User: The target is quinol monooxygenase YgiN from Actinomycetota.

Target sequence: MYAVLGVWEMDPARDEAQQSALEGIVAGVSQLPGLVKGYWSDYEDPGRSHTFIVFSDRDAAVAFADNVRGNAENQTRSGVRNISLDIVAVKATT

Starting nanobody, numbered sequentially: EVQLVESGGGLVQAGGSLRLSCVASGIGANTNNMAWYRQPPGNERDWVATIAGEKTTYADSVKGRFTVSRDNAKNTLYLQMNSLEPEDTATYYCWDVLKWIWGQGTLVTVSS

Computed backbone of the complex, before any changes:
Amino acid sequence: MYAVLGVWEMDPARDEAQQSALEGIVAGVSQLPGLVKGYWSDYEDPGRSHTFIVFSDRDAAVAFADNVRGNAENQTRSGVRNISLDIVAVKATT
Amino acid sequence: EVQLVESGGGLVQAGGSLRLSCVASGIGANTNNMAWYRQPPGNERDWVATIAGEKTTYADSVKGRFTVSRDNAKNTLYLQMNSLEPEDTATYYCWDVLKWIWGQGTLVTVSS
Repeated sequence: MYAVLGVWEMDPARDEAQQSALEGIVAGVSQLPGLVKGYWSDYEDPGRSHTFIVFSDRDAAVAFADNVRGNAENQTRSGVRNISLDIVAVKATT
Repeated sequence: EVQLVESGGGLVQAGGSLRLSCVASGIGANTNNMAWYRQPPGNERDWVATIAGEKTTYADSVKGRFTVSRDNAKNTLYLQMNSLEPEDTATYYCWDVLKWIWGQGTLVTVSS
């Protein structure tokens, strides 16, 4: 399994709006090919979040990461900016 | 670039029905992973419904009253809104989940 690990910057004054937008994102991402599990988390710092999205294979993780990178301008227009994005091999789970 | 244009908004009495449309156009346009949001006057945008692949998902406040669908041949997303209430008054937006593209919005006003 491979995961896409993201750190994001968001407008902290829009916390309730970001939570509502998240529901639609989770619903859409849940149907992606090869999706296994996703975790959307907040840092304690306002306006920073972490995503850990697990896929069944590397190609699915790469496709998701490429989509995130290819839509950066649209993310910025929505008040969201990707700070970092990594593809990692999942070595162990419980 | 993909553009989304909503239509079908207007004034309707409580208990009434309305059907919204969202047309996706441009290179790479499709309606495979789409959502409806709404922004009530003076409030933040709220999620309404998502259609992704063959699955549809709804916010609790609209379940049983709203139905999302699409016509892939026309690159068009629909929202059928039944049993409308004054609390449904909002500007309705369609959104491409993977591309992060918003439409311009269409205003729905539900009067008592």

Advisor: All structures here are computed rather than measured, so every effect on binding is a prediction.

User: After G53Y, does binding to the target go down?

Advisor: No, predicted binding goes up. Gly53, in the binder's CDR2, makes no lasting contact, whereas Tyr53 rests against the target's Gln31, Leu32 and Pro33. The ring probably helps by covering this patch where a helix runs into a loop. This design becomes the incumbent.

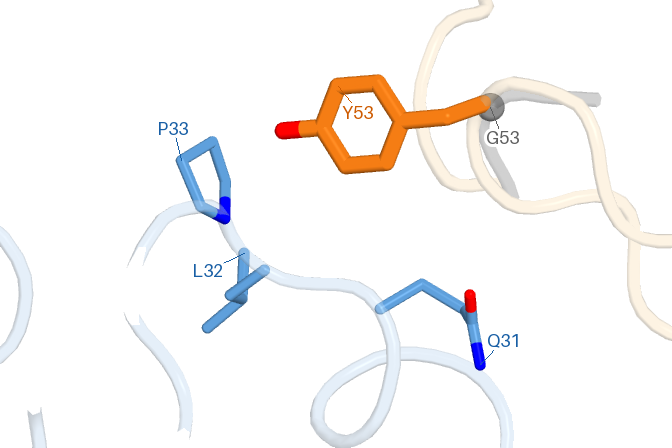
G53Y beside target Gln31, Leu32 and Pro33, with the old side chain gray, the new one orange and target residues blue. These views use one predicted model apiece and draw its polar contacts as dashes; only those that persist from model to model count as bonds in the text.

User: Which direction does affinity move with N33I/T50N?

Advisor: Upward, in the predictions. In CDR1, Ile33 gives up Asn33's hydrogen bond to the backbone of target Gly28 but touches both Gly28 and Leu32. In CDR2, Asn50 keeps Thr50's contact with target Ala27 and adds packing and a backbone hydrogen bond at Gly24, where the lack of a side chain leaves the helix accessible. Binder Trp47 loses target Gly24, and binder Tyr53 loses target Leu32. Neither edit can be credited alone, and both carry forward.

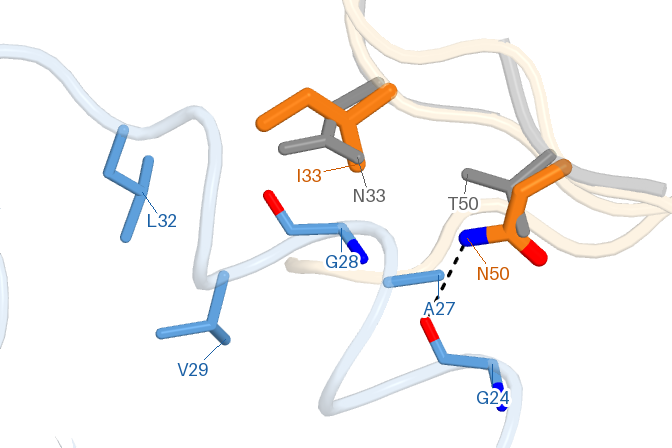
N33I/T50N near target Gly24, Ala27, Gly28 and Leu32.

User: What verdict would you give W100A?

Advisor: Very unfavourable; predicted binding falls sharply. Trp100, in CDR3, lies against the target's Ile25, Asn74, Gln75, Ser78 and Val80. With alanine, no reliable pose emerges, presumably because a methyl group cannot fill the space of the indole. Trp100 stays.

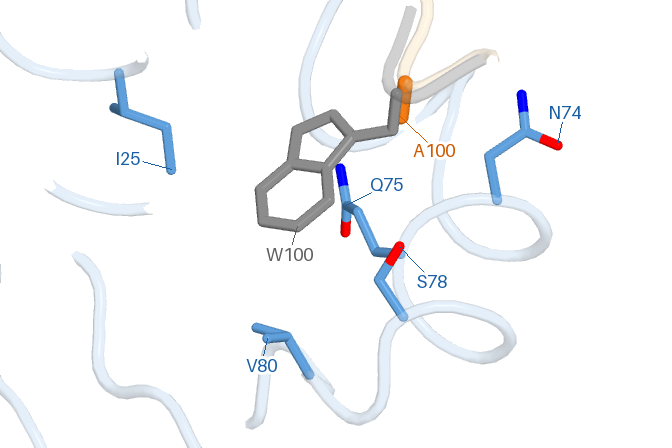
W100A on the incumbent's pose, with target Ile25, Asn74, Gln75, Ser78 and Val80.

User: Does Y53G lower binding?

Advisor: Yes, predicted binding goes down. Glycine loses the tyrosine's contacts with target Gln31 and Pro33, and binder Asn50 stops packing against target Gly24. A new contact between binder Glu44 and target Glu16 evidently does not compensate, so Tyr53 remains.

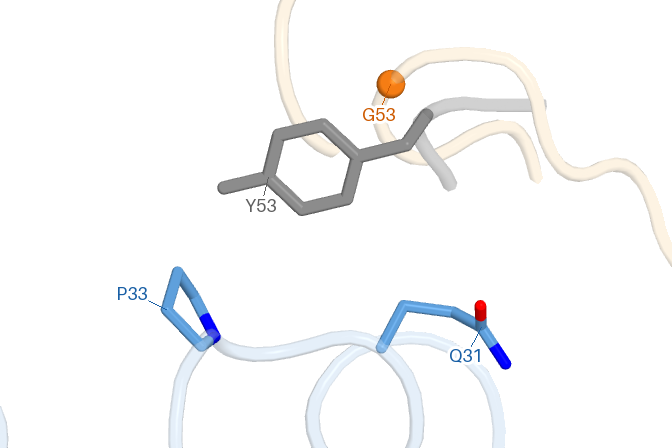
Y53G beside target Gln31 and Pro33.

User: Which way does I33K/A52G move affinity?

Advisor: Steeply downward, as modelled, and the binding pose becomes uncertain. Lys33 would put a charge where isoleucine meets the target's nonpolar Gly28 and Leu32, while Gly52 removes the CDR2 methyl group touching target Gln31. Either could be responsible, and neither is kept.

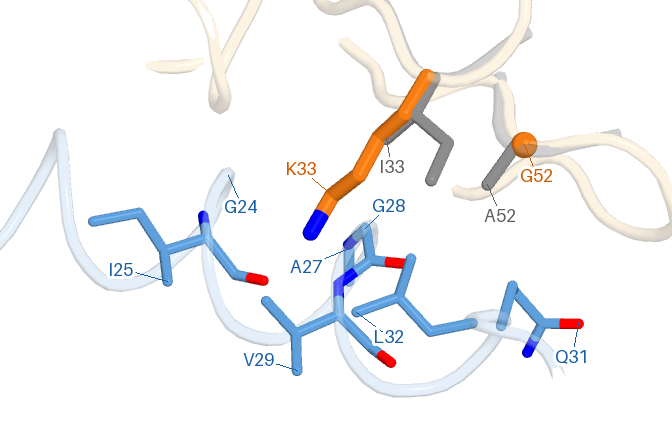
I33K/A52G on the incumbent's pose, near target Gly28, Gln31 and Leu32.

User: What is the verdict on I101F?

Advisor: Strongly unfavourable in the prediction, with no dependable pose. Ile101, in CDR3, only grazes target Asn74, so its contacts do not explain the loss. A bulky ring might disturb the loop carrying the binder's Trp100. The incumbent stands.

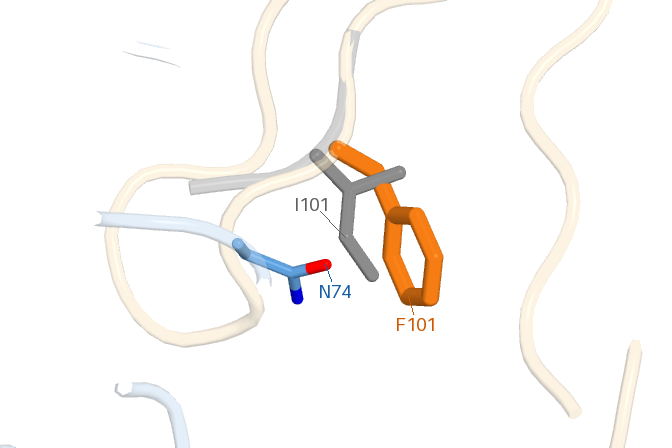
I101F on the incumbent's pose, near target Asn74.

User: Does binding drop after N50D/A52L?

Advisor: Yes, it is predicted to drop a long way, and the pair is discarded. The model cannot place this binder reliably. Asn50 hydrogen-bonds to the backbone of target Gly24, and aspartate lacks its amide donor and adds a charge. Leu52 may also be too large beside target Gln31.

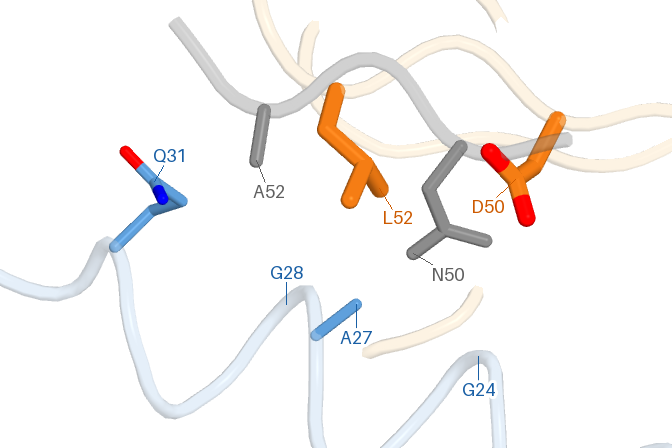
N50D/A52L near target Gly24, Ala27, Gly28 and Gln31.

User: Where does affinity go with A52N/L98N?

Advisor: Far down, by prediction, with no settled pose. Leu98, in CDR3, packs against target Leu32 while its backbone hydrogen-bonds to target Asn67 and Asn71. Asparagine could keep those bonds but is a poor partner for leucine, and Asn52 adds bulk beside target Gln31. Both edits are dropped.

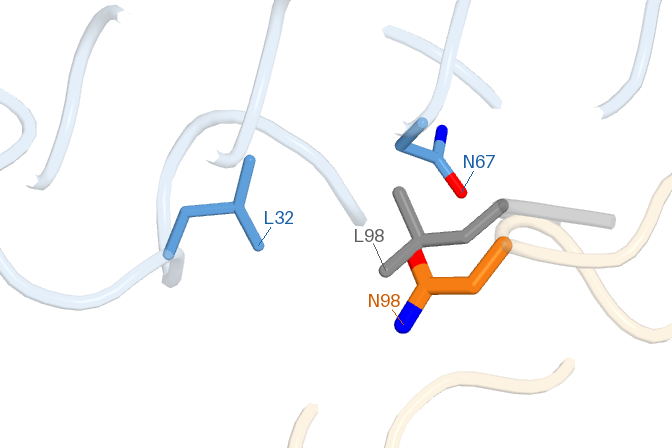
L98N on the incumbent's pose, with target Leu32 and Asn67.

User: How would you judge N50S/I101T?

Advisor: Very unfavourable; computed binding is much weaker and the pose is unresolved. Ser50 may be too short to reach the backbone of target Gly24. Thr101 makes a position that just brushes target Asn74 more polar. Their effects cannot be separated, and the incumbent stays.

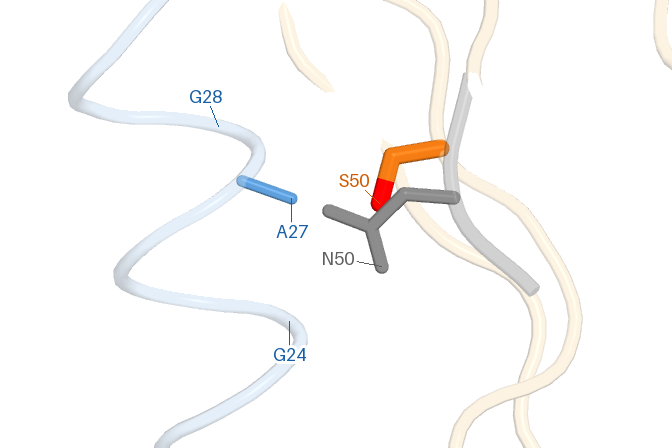
N50S near target Gly24, Ala27 and Gly28.

User: Is binding weaker after I33L/K55T?

Advisor: Yes, much weaker in the prediction, so neither edit is kept. Leu33 preserves isoleucine's contacts with target Gly28 and Leu32. Thr55, in CDR2, touches target Gln31 as lysine does and adds a hydrogen bond to it. However, binder Trp47 loses its backbone hydrogen bond to target Ser20, and binder Tyr53 loses target Gln31. The local contacts look fine, so the cost may lie in how the whole binder sits.

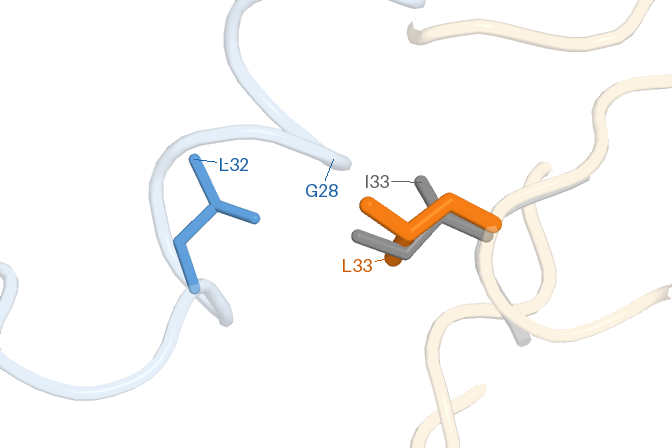
I33L beside target Gly28 and Leu32.

User: Which direction does affinity take with N50S/A52R?

Advisor: Sharply downward, as computed, leaving no trustworthy pose. Serine again replaces the amide that bonds to target Gly24, and arginine puts a long, charged chain where alanine meets target Gln31. Both designs with Ser50 fare badly, though each has a second edit. The incumbent holds.

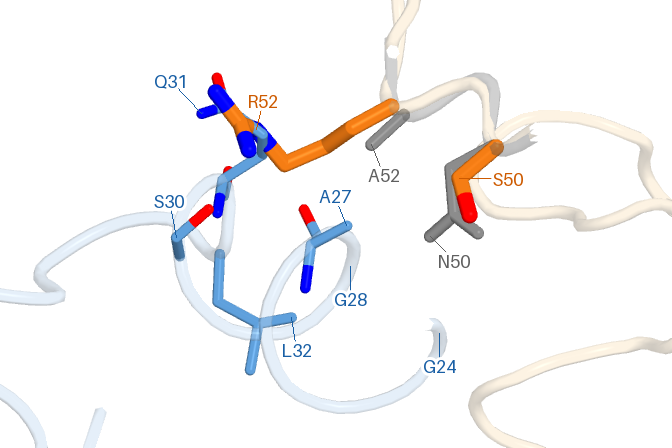
N50S/A52R on the incumbent's pose, near target Gly24, Ala27 and Gln31.

User: What verdict does N32D/I33N get?

Advisor: Favourable; predicted binding goes up, and this becomes the incumbent. Binder position 32, in CDR1, has no stable target contact as either asparagine or aspartate. The restored Asn33 trades isoleucine's contact with target Leu32 for a hydrogen bond to the backbone of target Gly28, while binder Tyr37 stops packing against target Ser20. The bond may suit this exposed backbone, but an indirect effect of Asp32 is also possible.

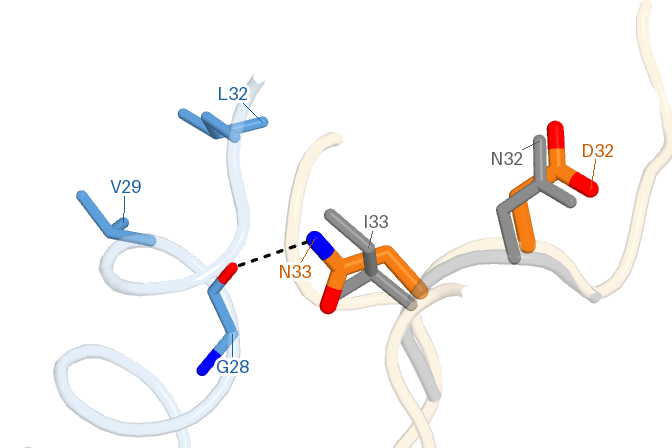
N32D/I33N near target Gly28, Val29 and Leu32.

User: Does W100L reduce binding?

Advisor: Yes, predicted binding falls heavily, and no convincing pose remains. Leucine is hydrophobic but probably cannot span the target's Ile25, Asn74, Gln75, Ser78 and Val80. Taken with the alanine result, this suggests the site needs a broad ring, so Trp100 stays.

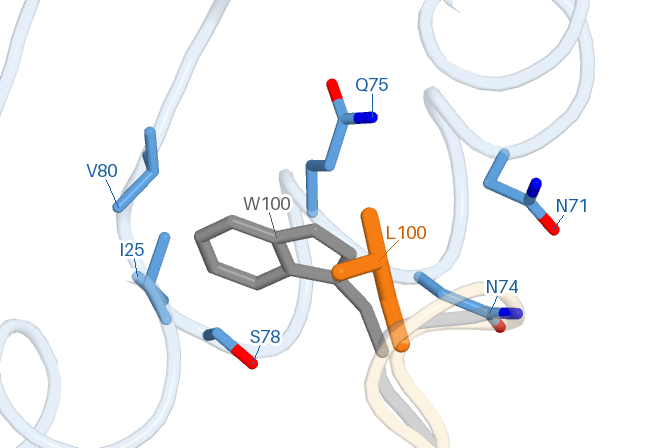
W100L on the incumbent's pose, with target Ile25, Asn74, Gln75, Ser78 and Val80.

User: Which way does affinity shift with A52R/Y53F?

Advisor: Far downward in the model, with the pose in doubt, and both edits are discarded. Phe53 retains the ring that meets target Gln31, Leu32 and Pro33, losing only the hydroxyl. Crowding by Arg52 near target Gln31 seems the likelier cause, though it is not isolated.

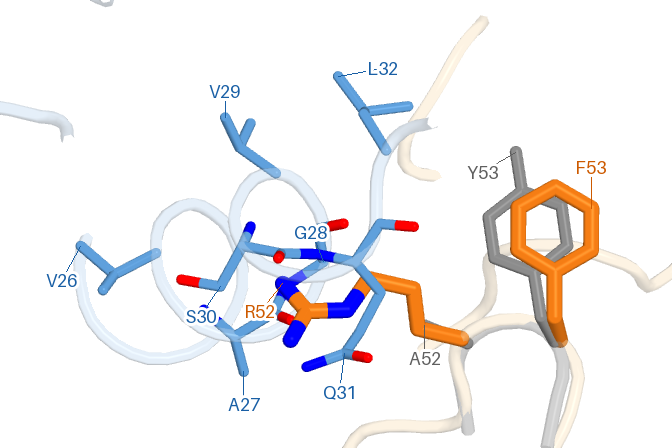
A52R/Y53F on the incumbent's pose, near target Ala27, Gln31 and Leu32.

User: What is your verdict on Y53L/L98G?

Advisor: Very unfavourable; expected binding plunges and no clear pose forms. Both original side chains touch target Leu32. Leu53 changes the shape of one contact, while Gly98 removes the other and may loosen the backbone that bonds to target Asn67 and Asn71. Neither edit carries forward.

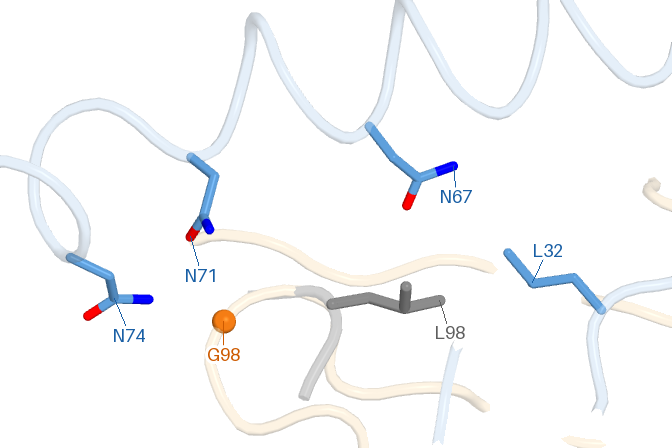
L98G near target Leu32, Asn67, Asn71 and Asn74.

User: After A29S/Y53N, does binding go down?

Advisor: No, predicted binding stays about level. Binder position 29, in CDR1, makes no persistent contact before or after. Asn53 replaces tyrosine's packing with a hydrogen bond to the backbone of target Gln31, which suggests a polar contact can stand in for the ring. With no clear gain, the incumbent remains.

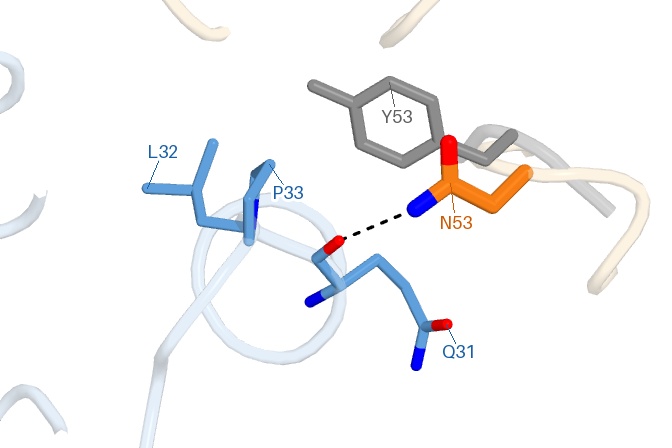
Y53N beside target Gln31, Leu32 and Pro33.

User: Which direction does A52D/K99R move affinity?

Advisor: Steeply downward, by prediction, without a credible pose, so the pair is dropped. Lys99, in CDR3, bonds to target Asn74 through its backbone, which arginine could also do. Asp52 brings bulk and charge against target Gln31 and is the more plausible cause, though that is uncertain.

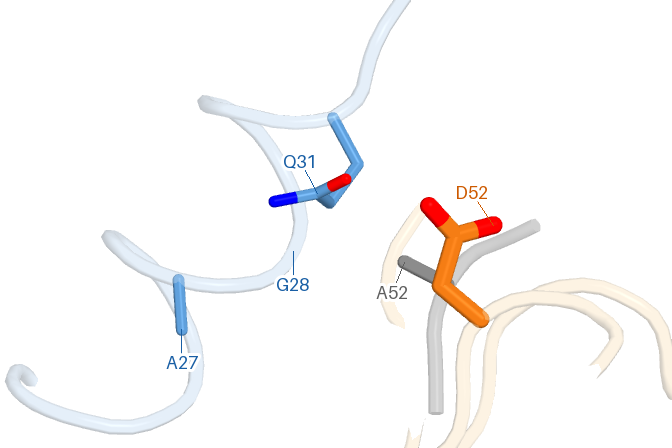
A52D near target Ala27, Gly28 and Gln31.

User: Which design is best overall?

Advisor: The one carrying N32D/T50N/G53Y. Its predicted binding is far better than the starting design's, and its interface is modelled with confidence.

Final sequence: EVQLVESGGGLVQAGGSLRLSCVASGIGANTDNMAWYRQPPGNERDWVANIAYEKTTYADSVKGRFTVSRDNAKNTLYLQMNSLEPEDTATYYCWDVLKWIWGQGTLVTVSS

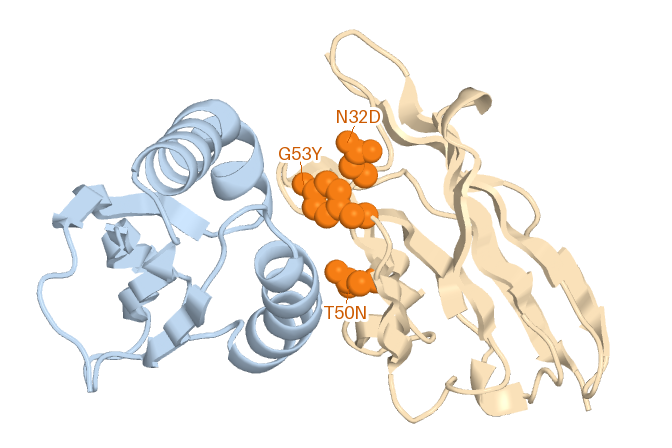
The final complex, with the target pale blue, the binder pale orange and side chains that differ from the start as orange spheres.

User: What does this target want from a binder?

Advisor: The predictions favor a large aromatic at binder position 100, with tryptophan spanning target Ile25, Asn74, Gln75, Ser78 and Val80. Nearby, binder Trp95 covers target Ile25, Leu98 gives target Leu32 a hydrophobic partner, and the backbone at binder positions 98 and 99 bonds to the target's asparagines.

They also favor hydrogen bonds along the target's glycine-bearing helix, from binder Asn33 to Gly28 and binder Asn50 to Gly24. The framework residues Tyr37, Arg45 and Trp47, never varied here, add bonds around target Ser20. Binder position 53 does best with a side chain that reaches the target's Gln31 region, by tyrosine packing or apparently by an asparagine hydrogen bond.

They argue against shrinking Trp100, glycine at 53 and phenylalanine at 101. Ala52, Asn50 and Leu98 also look best left alone, although their replacements all come paired with other edits.